# Substitutions in a minibinder against a BadM/Rrf2 family transcriptional regulator

Target sequence: MKLSVKSDYATRAILSLARRHGNREVCRVEEIARENGVPPNYLVQILIELKSADIVRSVRGKAGGYQLARSPAEITFGDVLRCVHGALFDSPALIDDACPVQLRECWKRLRCAVESEASDINFQQLVEAGADPARMFYI

Starting binder sequence: MSYAELLEEMKEYFEENDPEFWEDFMDMYGGIEDPEDLAFALFAYMEHEGPEYAEYFRENYPEFYEEYERFFQ

Folding the sequences together gives this model.
Amino acid sequence: MKLSVKSDYATRAILSLARRHGNREVCRVEEIARENGVPPNYLVQILIELKSADIVRSVRGKAGGYQLARSPAEITFGDVLRCVHGALFDSPALIDDACPVQLRECWKRLRCAVESEASDINFQQLVEAGADPARMFYI
Amino acid sequence: MSYAELLEEMKEYFEENDPEFWEDFMDMYGGIEDPEDLAFALFAYMEHEGPEYAEYFRENYPEFYEEYERFFQ
């Protein structure tokens, strides 16, 4: 499993939107890009993909931009990664009949552990961890 | 041809063929100042919001579209 920089940029973008969700703010693309050191053209592709997955929504007009489509508590780290990366853990061994069953079972356990951790972390927790360093232990 | 010149030609195309499409794009993404970044953003936007336009520009500006595809693939 090798996560791309696209996955990192996507989670940075969602965190920016999550921090503003309580104020119902709409974030402009150039602002999200500047805050996170993300190339603006790459961020456009990421936001379009996240919109297609109903993680973000766009708002039209001169004051337009993006906002979360759901509460940060309803958006997991895994949701964002699967949207822009696909399967979090994908091994040919999982579907290869030639792979010994005991090894395939080991690979399945690793996949489940990764998916479980990614699903246990949501963006409300990440917003709260950033606001108070003492909360970092409870992510 | 530069990316600034490409953008002007793309603007002229949409002003003649679908001005609302251009307005919607610029309302969302017009804050992108670098011409290459903005052109690539428009290619990405077309692929999702107007694939017939993506096909048109792929056929008529293949060198630019190929650079875009290499960047995002």

The target is a transcriptional regulator of the BadM/Rrf2 family, and the binder is a 73-residue miniprotein. The site on the target includes helical residues Val29, Glu30, Pro40, Asn41, Tyr42, Val44, Gln45, Ile48 and Lys51, and strand residues Ser58 and Tyr66. Loops contribute Arg28, Pro39, Val59, Arg60, Gly61, Lys62, Gly64 and Gly65.

All structures and binding effects described here are computed, and none comes from experiment. Each step modifies the best design so far, called the baseline, and is compared with it.

## Step 1: D37I and A44V

As far as binding the target goes, the pair D37I and A44V is predicted to be detrimental. Both substitutions place branched hydrophobic side chains on binder helix 3, one replacing a carboxylate and the other a methyl group. Neither the starting design nor the variant can be placed reliably on the target, so contacts cannot explain the result or assign it to either substitution. The starting design remains the baseline.

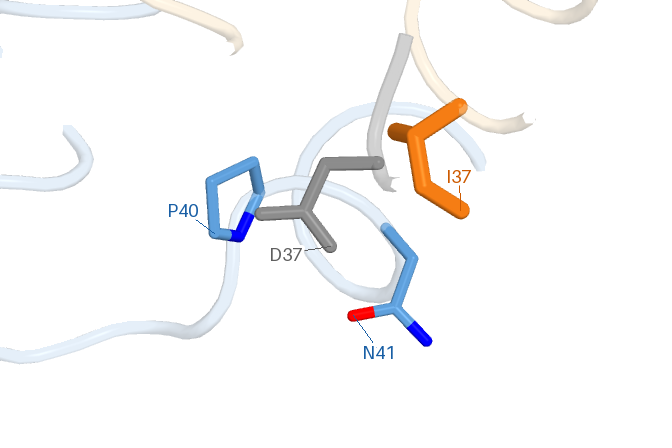
The D37I substitution, with the old side chain in gray, the new one in orange, and target residues Pro40 and Asn41 in blue. The close-ups each come from a single predicted structure, whose polar contacts are dashed; only those that persist from model to model count as bonds in the text.

## Step 2: A41Q

What A41Q produces, where the target is concerned, is weaker predicted binding. The small Ala41 on binder helix 3 becomes a longer, polar glutamine. The position may have little room for a larger side chain, but this is a tentative inference because the binding geometry is uncertain both before and after. The substitution is dropped.

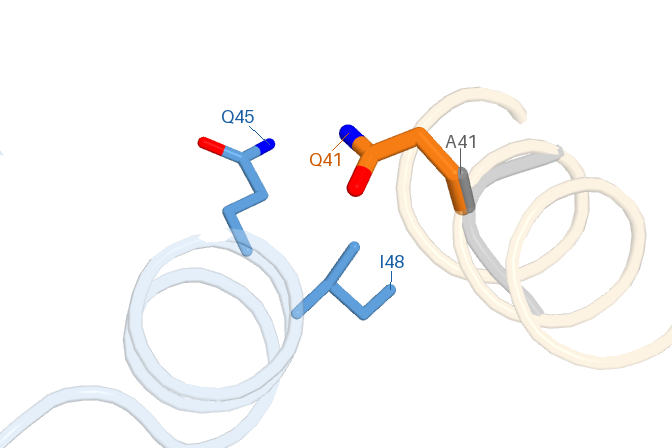
The A41Q substitution near target Gln45 and Ile48, with the old binder superimposed on the new pose.

## Step 3: D37G and A41K

With D37G and A41K installed, the design is expected to be an inferior binder. On binder helix 3, glycine removes the side chain at position 37, while lysine adds length and positive charge at position 41. Glycine tends to destabilize helices, and lysine could crowd its surroundings. With no dependable binding geometry for either design, neither explanation can be confirmed. The baseline is unchanged.

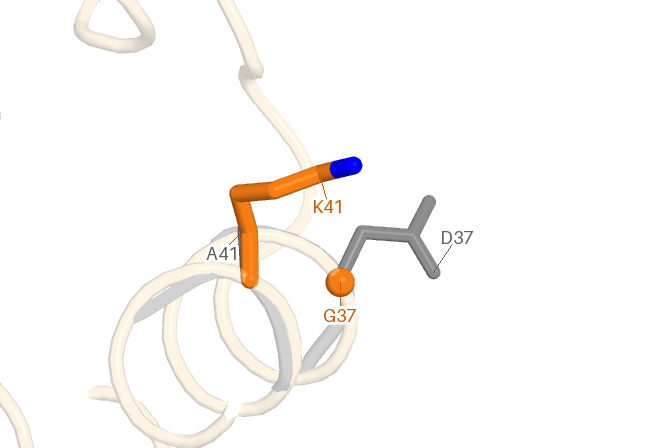
The A41K and D37G substitutions, with the old binder superimposed on the new pose and no target residue near enough to be drawn.

## Step 4: D37Q

The predicted verdict on D37Q is improved binding. The binder now adopts a well-defined position, with Gln37 on helix 3 resting against target Pro40 and Asn41. Glutamine is uncharged and reaches farther than aspartate, so it plausibly offers methylene groups to the proline ring while keeping a polar tip beside the asparagine. Isoleucine and glycine lack this combination, although each was tried only alongside another substitution. D37Q enters the baseline.

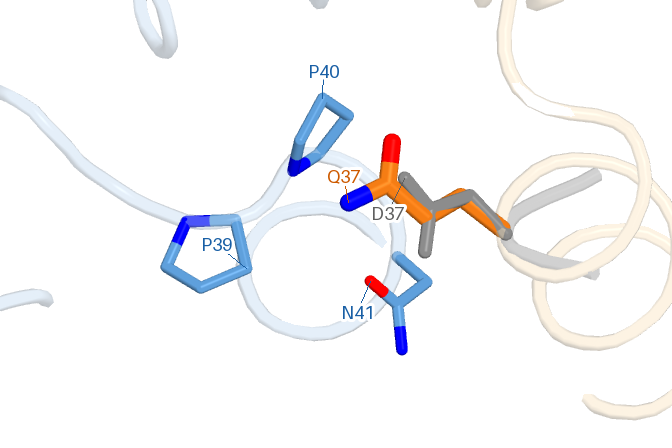
The D37Q substitution beside target Pro39, Pro40 and Asn41.

## Step 5: A39V and F40N

The variant with A39V and F40N is expected to show stronger binding than the baseline. Both positions lie on binder helix 3. Position 39 makes no persistent contact with the target as alanine or valine, whereas position 40 lies against target Asn41 as both phenylalanine and asparagine. An amide may be a better neighbor for Asn41 than an aromatic ring, but an indirect contribution from Val39 cannot be excluded.

Elsewhere, binder Glu49 loses its salt bridge to target Arg60, and binder Phe71 loses its packing against target Asn41, so the contacts alone do not account for the gain. Both substitutions are carried forward.

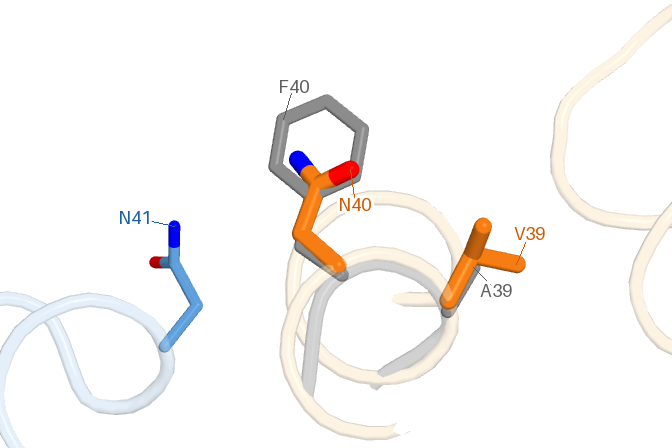
The F40N and A39V substitutions, shown with target Asn41.

## Step 6: D27Y and F72T

The combined D27Y and F72T change seems to hurt predicted binding. In the baseline, Asp27 on binder helix 2 makes a backbone hydrogen bond to target Arg28 and sits against target Gly61 and Lys62. Phe72 on binder helix 5 covers target Asn41, Tyr42 and Gln45.

The variant no longer has a reliable placement on the target. Tyrosine may be too bulky beside the target loop, and threonine may be too small to replace the phenylalanine ring. The effects are not separated, and both substitutions are discarded.

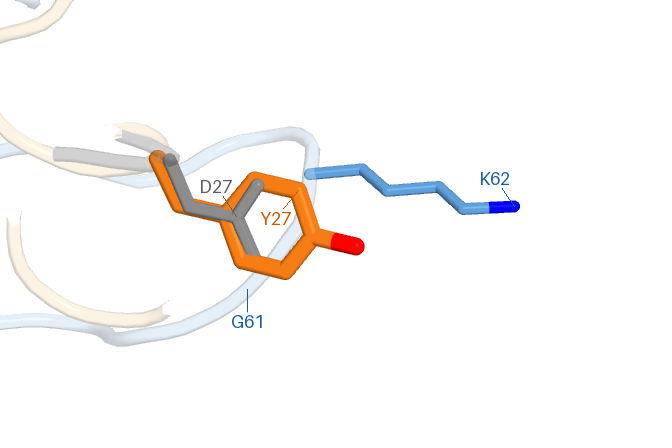
The D27Y substitution, shown with target Gly61 and Lys62.

## Step 7: F71Y

As far as binding the target goes, F71Y is computed to be roughly neutral. Phe71 on binder helix 5 only grazes target Asn41 and Tyr42, while the tyrosine settles against Tyr42. The substitution preserves the aromatic ring and adds a hydroxyl, but the closer contact brings no clear advantage. The baseline keeps Phe71.

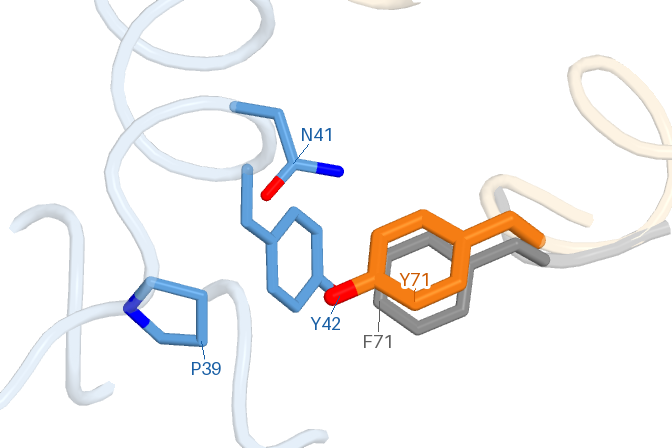
The F71Y substitution near target Pro39, Asn41 and Tyr42.

## Step 8: H48D

What H48D produces is tighter predicted binding to the target. His48 on binder helix 3 leans against target Ile48. Aspartate preserves that contact and adds a salt bridge to target Lys51, while the neighboring binder Glu49 regains its salt bridge to target Arg60. A likely reading is that added negative charge complements this basic part of the site. Asp48 joins the baseline.

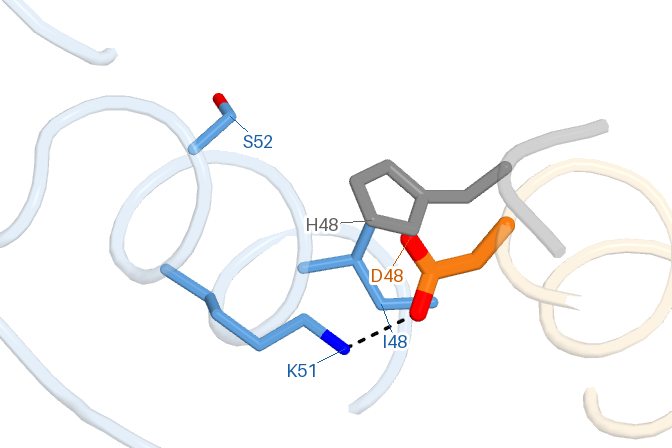
The H48D substitution beside target Ile48, Lys51 and Ser52.

## Step 9: D27N and Y45Q

With D27N and Y45Q installed, the design is expected to be a roughly equivalent binder. Binder Asn27 reproduces the contacts of the similarly shaped aspartate, keeping the backbone hydrogen bond to target Arg28 and the packing against Gly61 and Lys62. At position 45 on binder helix 3, tyrosine and glutamine alike only brush target Ile48. The unchanged contacts fit the neutral outcome, and neither substitution is kept.

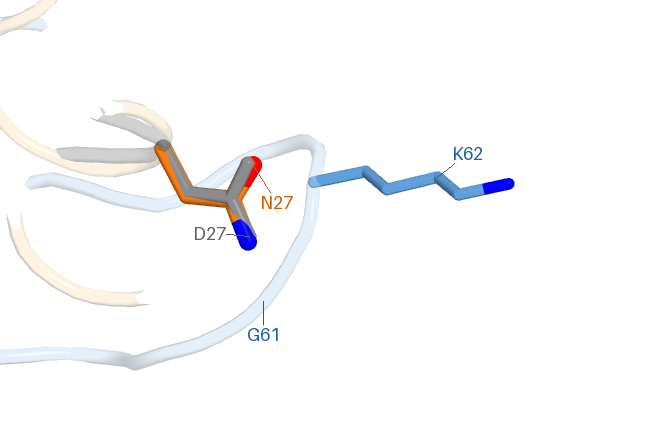
The D27N substitution beside target Gly61 and Lys62.

## Step 10: D48Q

The computed verdict on D48Q is reduced binding. Glutamine at binder position 48 still contacts target Ile48, but its neutral amide cannot form the salt bridge to target Lys51. Histidine and glutamine both provide the packing and both fare worse than aspartate, which suggests that the negative charge supplies the advantage. Asp48 stays.

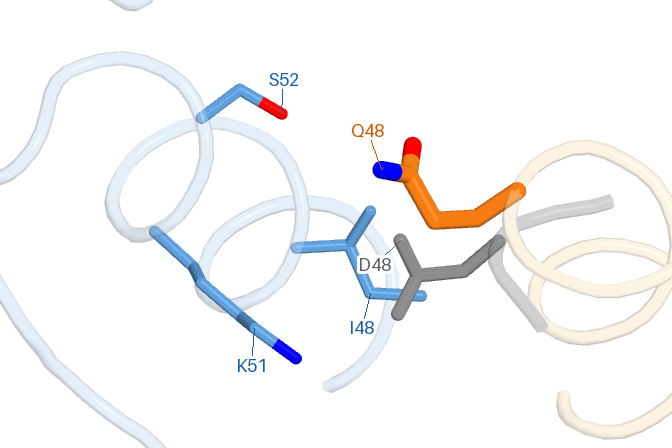
The D48Q substitution, shown with target Ile48, Lys51 and Ser52.

## Step 11: Y45V

The Y45V variant is predicted to show stronger binding than the baseline. Binder Tyr45 has only marginal contact with target Ile48, and valine has similarly light contact with target Val44 and Ile48, so direct contacts explain little. A compact side chain may let helix 3 sit more comfortably against the target, which would also fit the lack of gain when the longer glutamine was tried with D27N. Val45 is carried forward.

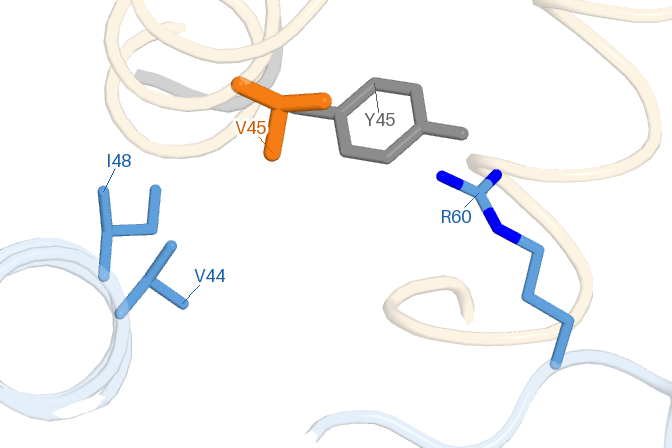
The Y45V substitution near target Val44, Ile48 and Arg60.

## Step 12: D48E and F71S

The combined D48E and F71S change seems to do little to modelled binding. Binder Glu48 keeps the negative charge and the contact with target Ile48, but the longer side chain does not bridge to target Lys51. Serine at binder position 71 gives up the faint contact that phenylalanine makes with target Asn41.

Meanwhile, binder Gln37 gains hydrogen bonds to the backbone and side chain of target Asn41. These may offset the lost salt bridge, though the separate effects of the substitutions are unknown. Neither is adopted.

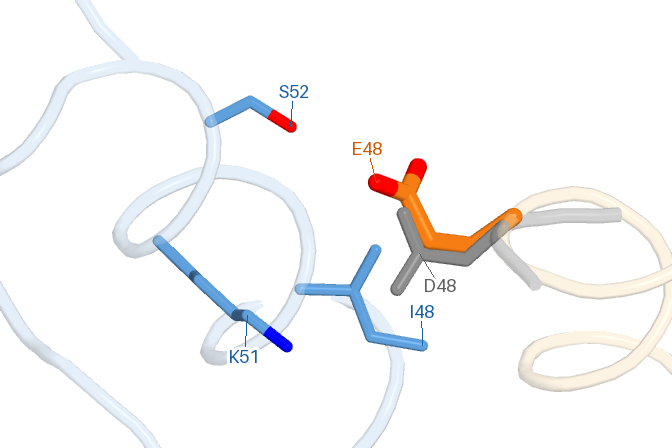
The D48E substitution near target Ile48, Lys51 and Ser52.

## Step 13: N40H

As far as binding the target goes, N40H is predicted to be beneficial. Binder Asn40 simply lies against target Asn41, whereas histidine keeps this contact and adds a hydrogen bond to it. The imidazole combines a flat ring, like the original phenylalanine, with polar nitrogens, and it appears to place one of them within reach of the target amide. His40 enters the baseline.

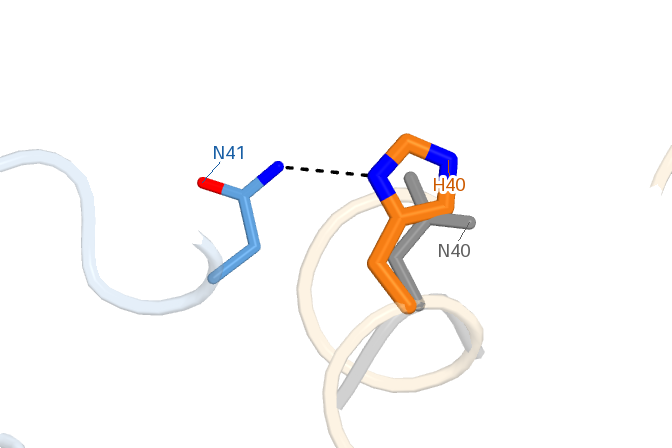
The N40H substitution beside target Asn41.

## Step 14: D27S

What D27S produces, according to the prediction, is essentially unaltered binding. In this baseline, binder Asp27 contacts target Gly61 and Lys62 and also forms a salt bridge with the lysine. Serine exchanges these interactions for a hydrogen bond to the Gly61 backbone. The backbone hydrogen bond to target Arg28 persists, as it does with asparagine, suggesting that a small polar residue is sufficient here without a charge. The baseline retains Asp27.

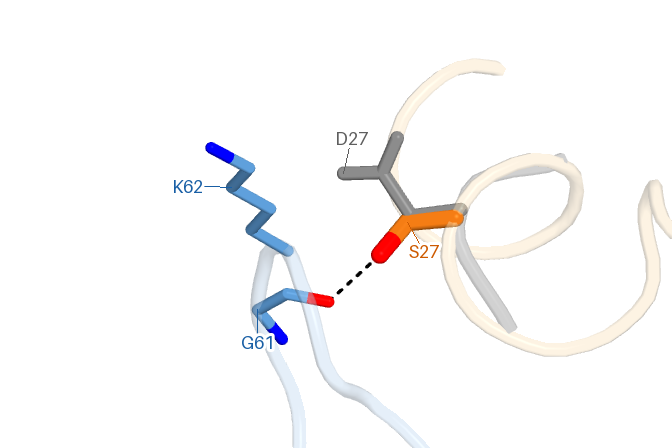
The D27S substitution near target Gly61 and Lys62.

## Step 15: A44L and F71Y

With A44L and F71Y installed, the design is expected to be a superior binder. Ala44 on binder helix 3 scarcely reaches target Val44, Gln45 and Ile48, while leucine packs against Val44 and Gln45, plausibly filling space that alanine leaves open. The shorter valine was tried only with D37I, before the binder had a defined placement, so it offers little comparison.

Binder Tyr71 turns a glancing contact with target Asn41 into packing and a hydrogen bond, although binder Tyr68 loses its hydrogen bond to target Gln45. The neutral result for F71Y in step 7 makes a role for leucine plausible, but the baseline and the tyrosine's contacts now differ, so the credit belongs to the pair. Both are carried forward.

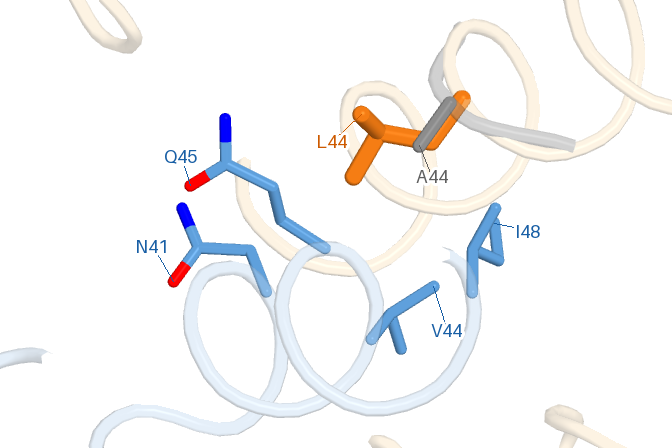
The A44L substitution among target Asn41, Val44, Gln45 and Ile48.

## Step 16: V45T

The verdict on V45T is approximately unchanged predicted binding. Threonine matches valine in size and branching, with a hydroxyl in place of a methyl group, and either residue at binder position 45 only skims target Ile48. Compactness therefore seems to matter more here than hydrophobicity. Val45 is retained.

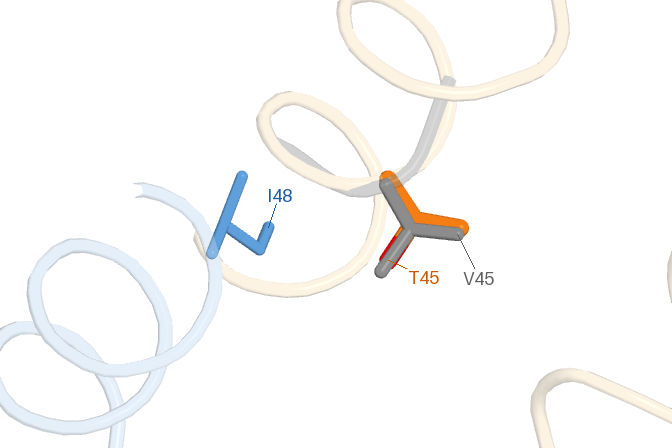
The V45T substitution beside target Ile48.

## The resulting design

The best design overall carries D37Q, A39V, F40H (by way of asparagine), A44L, Y45V, H48D and F71Y. It is predicted to bind far better than the starting design, and its interface is modelled with confidence.

Final binder sequence: MSYAELLEEMKEYFEENDPEFWEDFMDMYGGIEDPEQLVHALFLVMEDEGPEYAEYFRENYPEFYEEYERYFQ

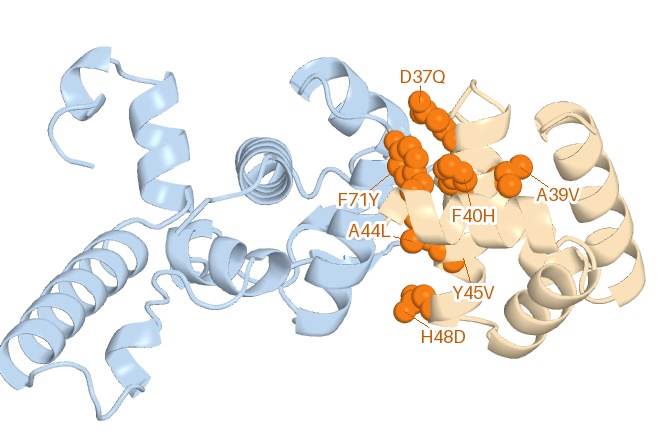
The whole final complex, with the target in pale blue, the binder in pale orange, and side chains that differ from the start as orange spheres.

## What the target wants from a binder

The predictions favor a binder helix 3 that follows the changing chemistry of the target helix. Around target Pro40 and Asn41, they favor polar side chains that also pack, namely binder Gln37 and His40, supported by Tyr71 and Phe72 from helix 5 and Ile32 from a loop. Opposite target Val44, the preferred design has a small Ala41 and a larger hydrophobic Leu44, with a compact valine or threonine nearby at position 45. Near target Ile48 and Lys51, the predictions favor an acidic residue at binder position 48, and both Asp48 and Glu49 pair with that lysine in the final model.

Binder helix 2 completes the interface. Its position 27 accepts small polar residues that preserve the backbone hydrogen bond to target Arg28. Binder Asp24 pairs with target Arg60, Met28 lies against target Gly64, Gly65 and Tyr66, and Tyr29 contacts target Val29, Val44 and Tyr66, hydrogen bonding to the last. Positions 24, 28 and 29 were never varied, so their preferences are untested.

The predictions disfavor glutamine at binder position 41, histidine or glutamine at 48, and tyrosine at 45. The pairs D37I with A44V, D37G with A41K, and D27Y with F72T are also disfavored, although the responsible substitution in each is unresolved.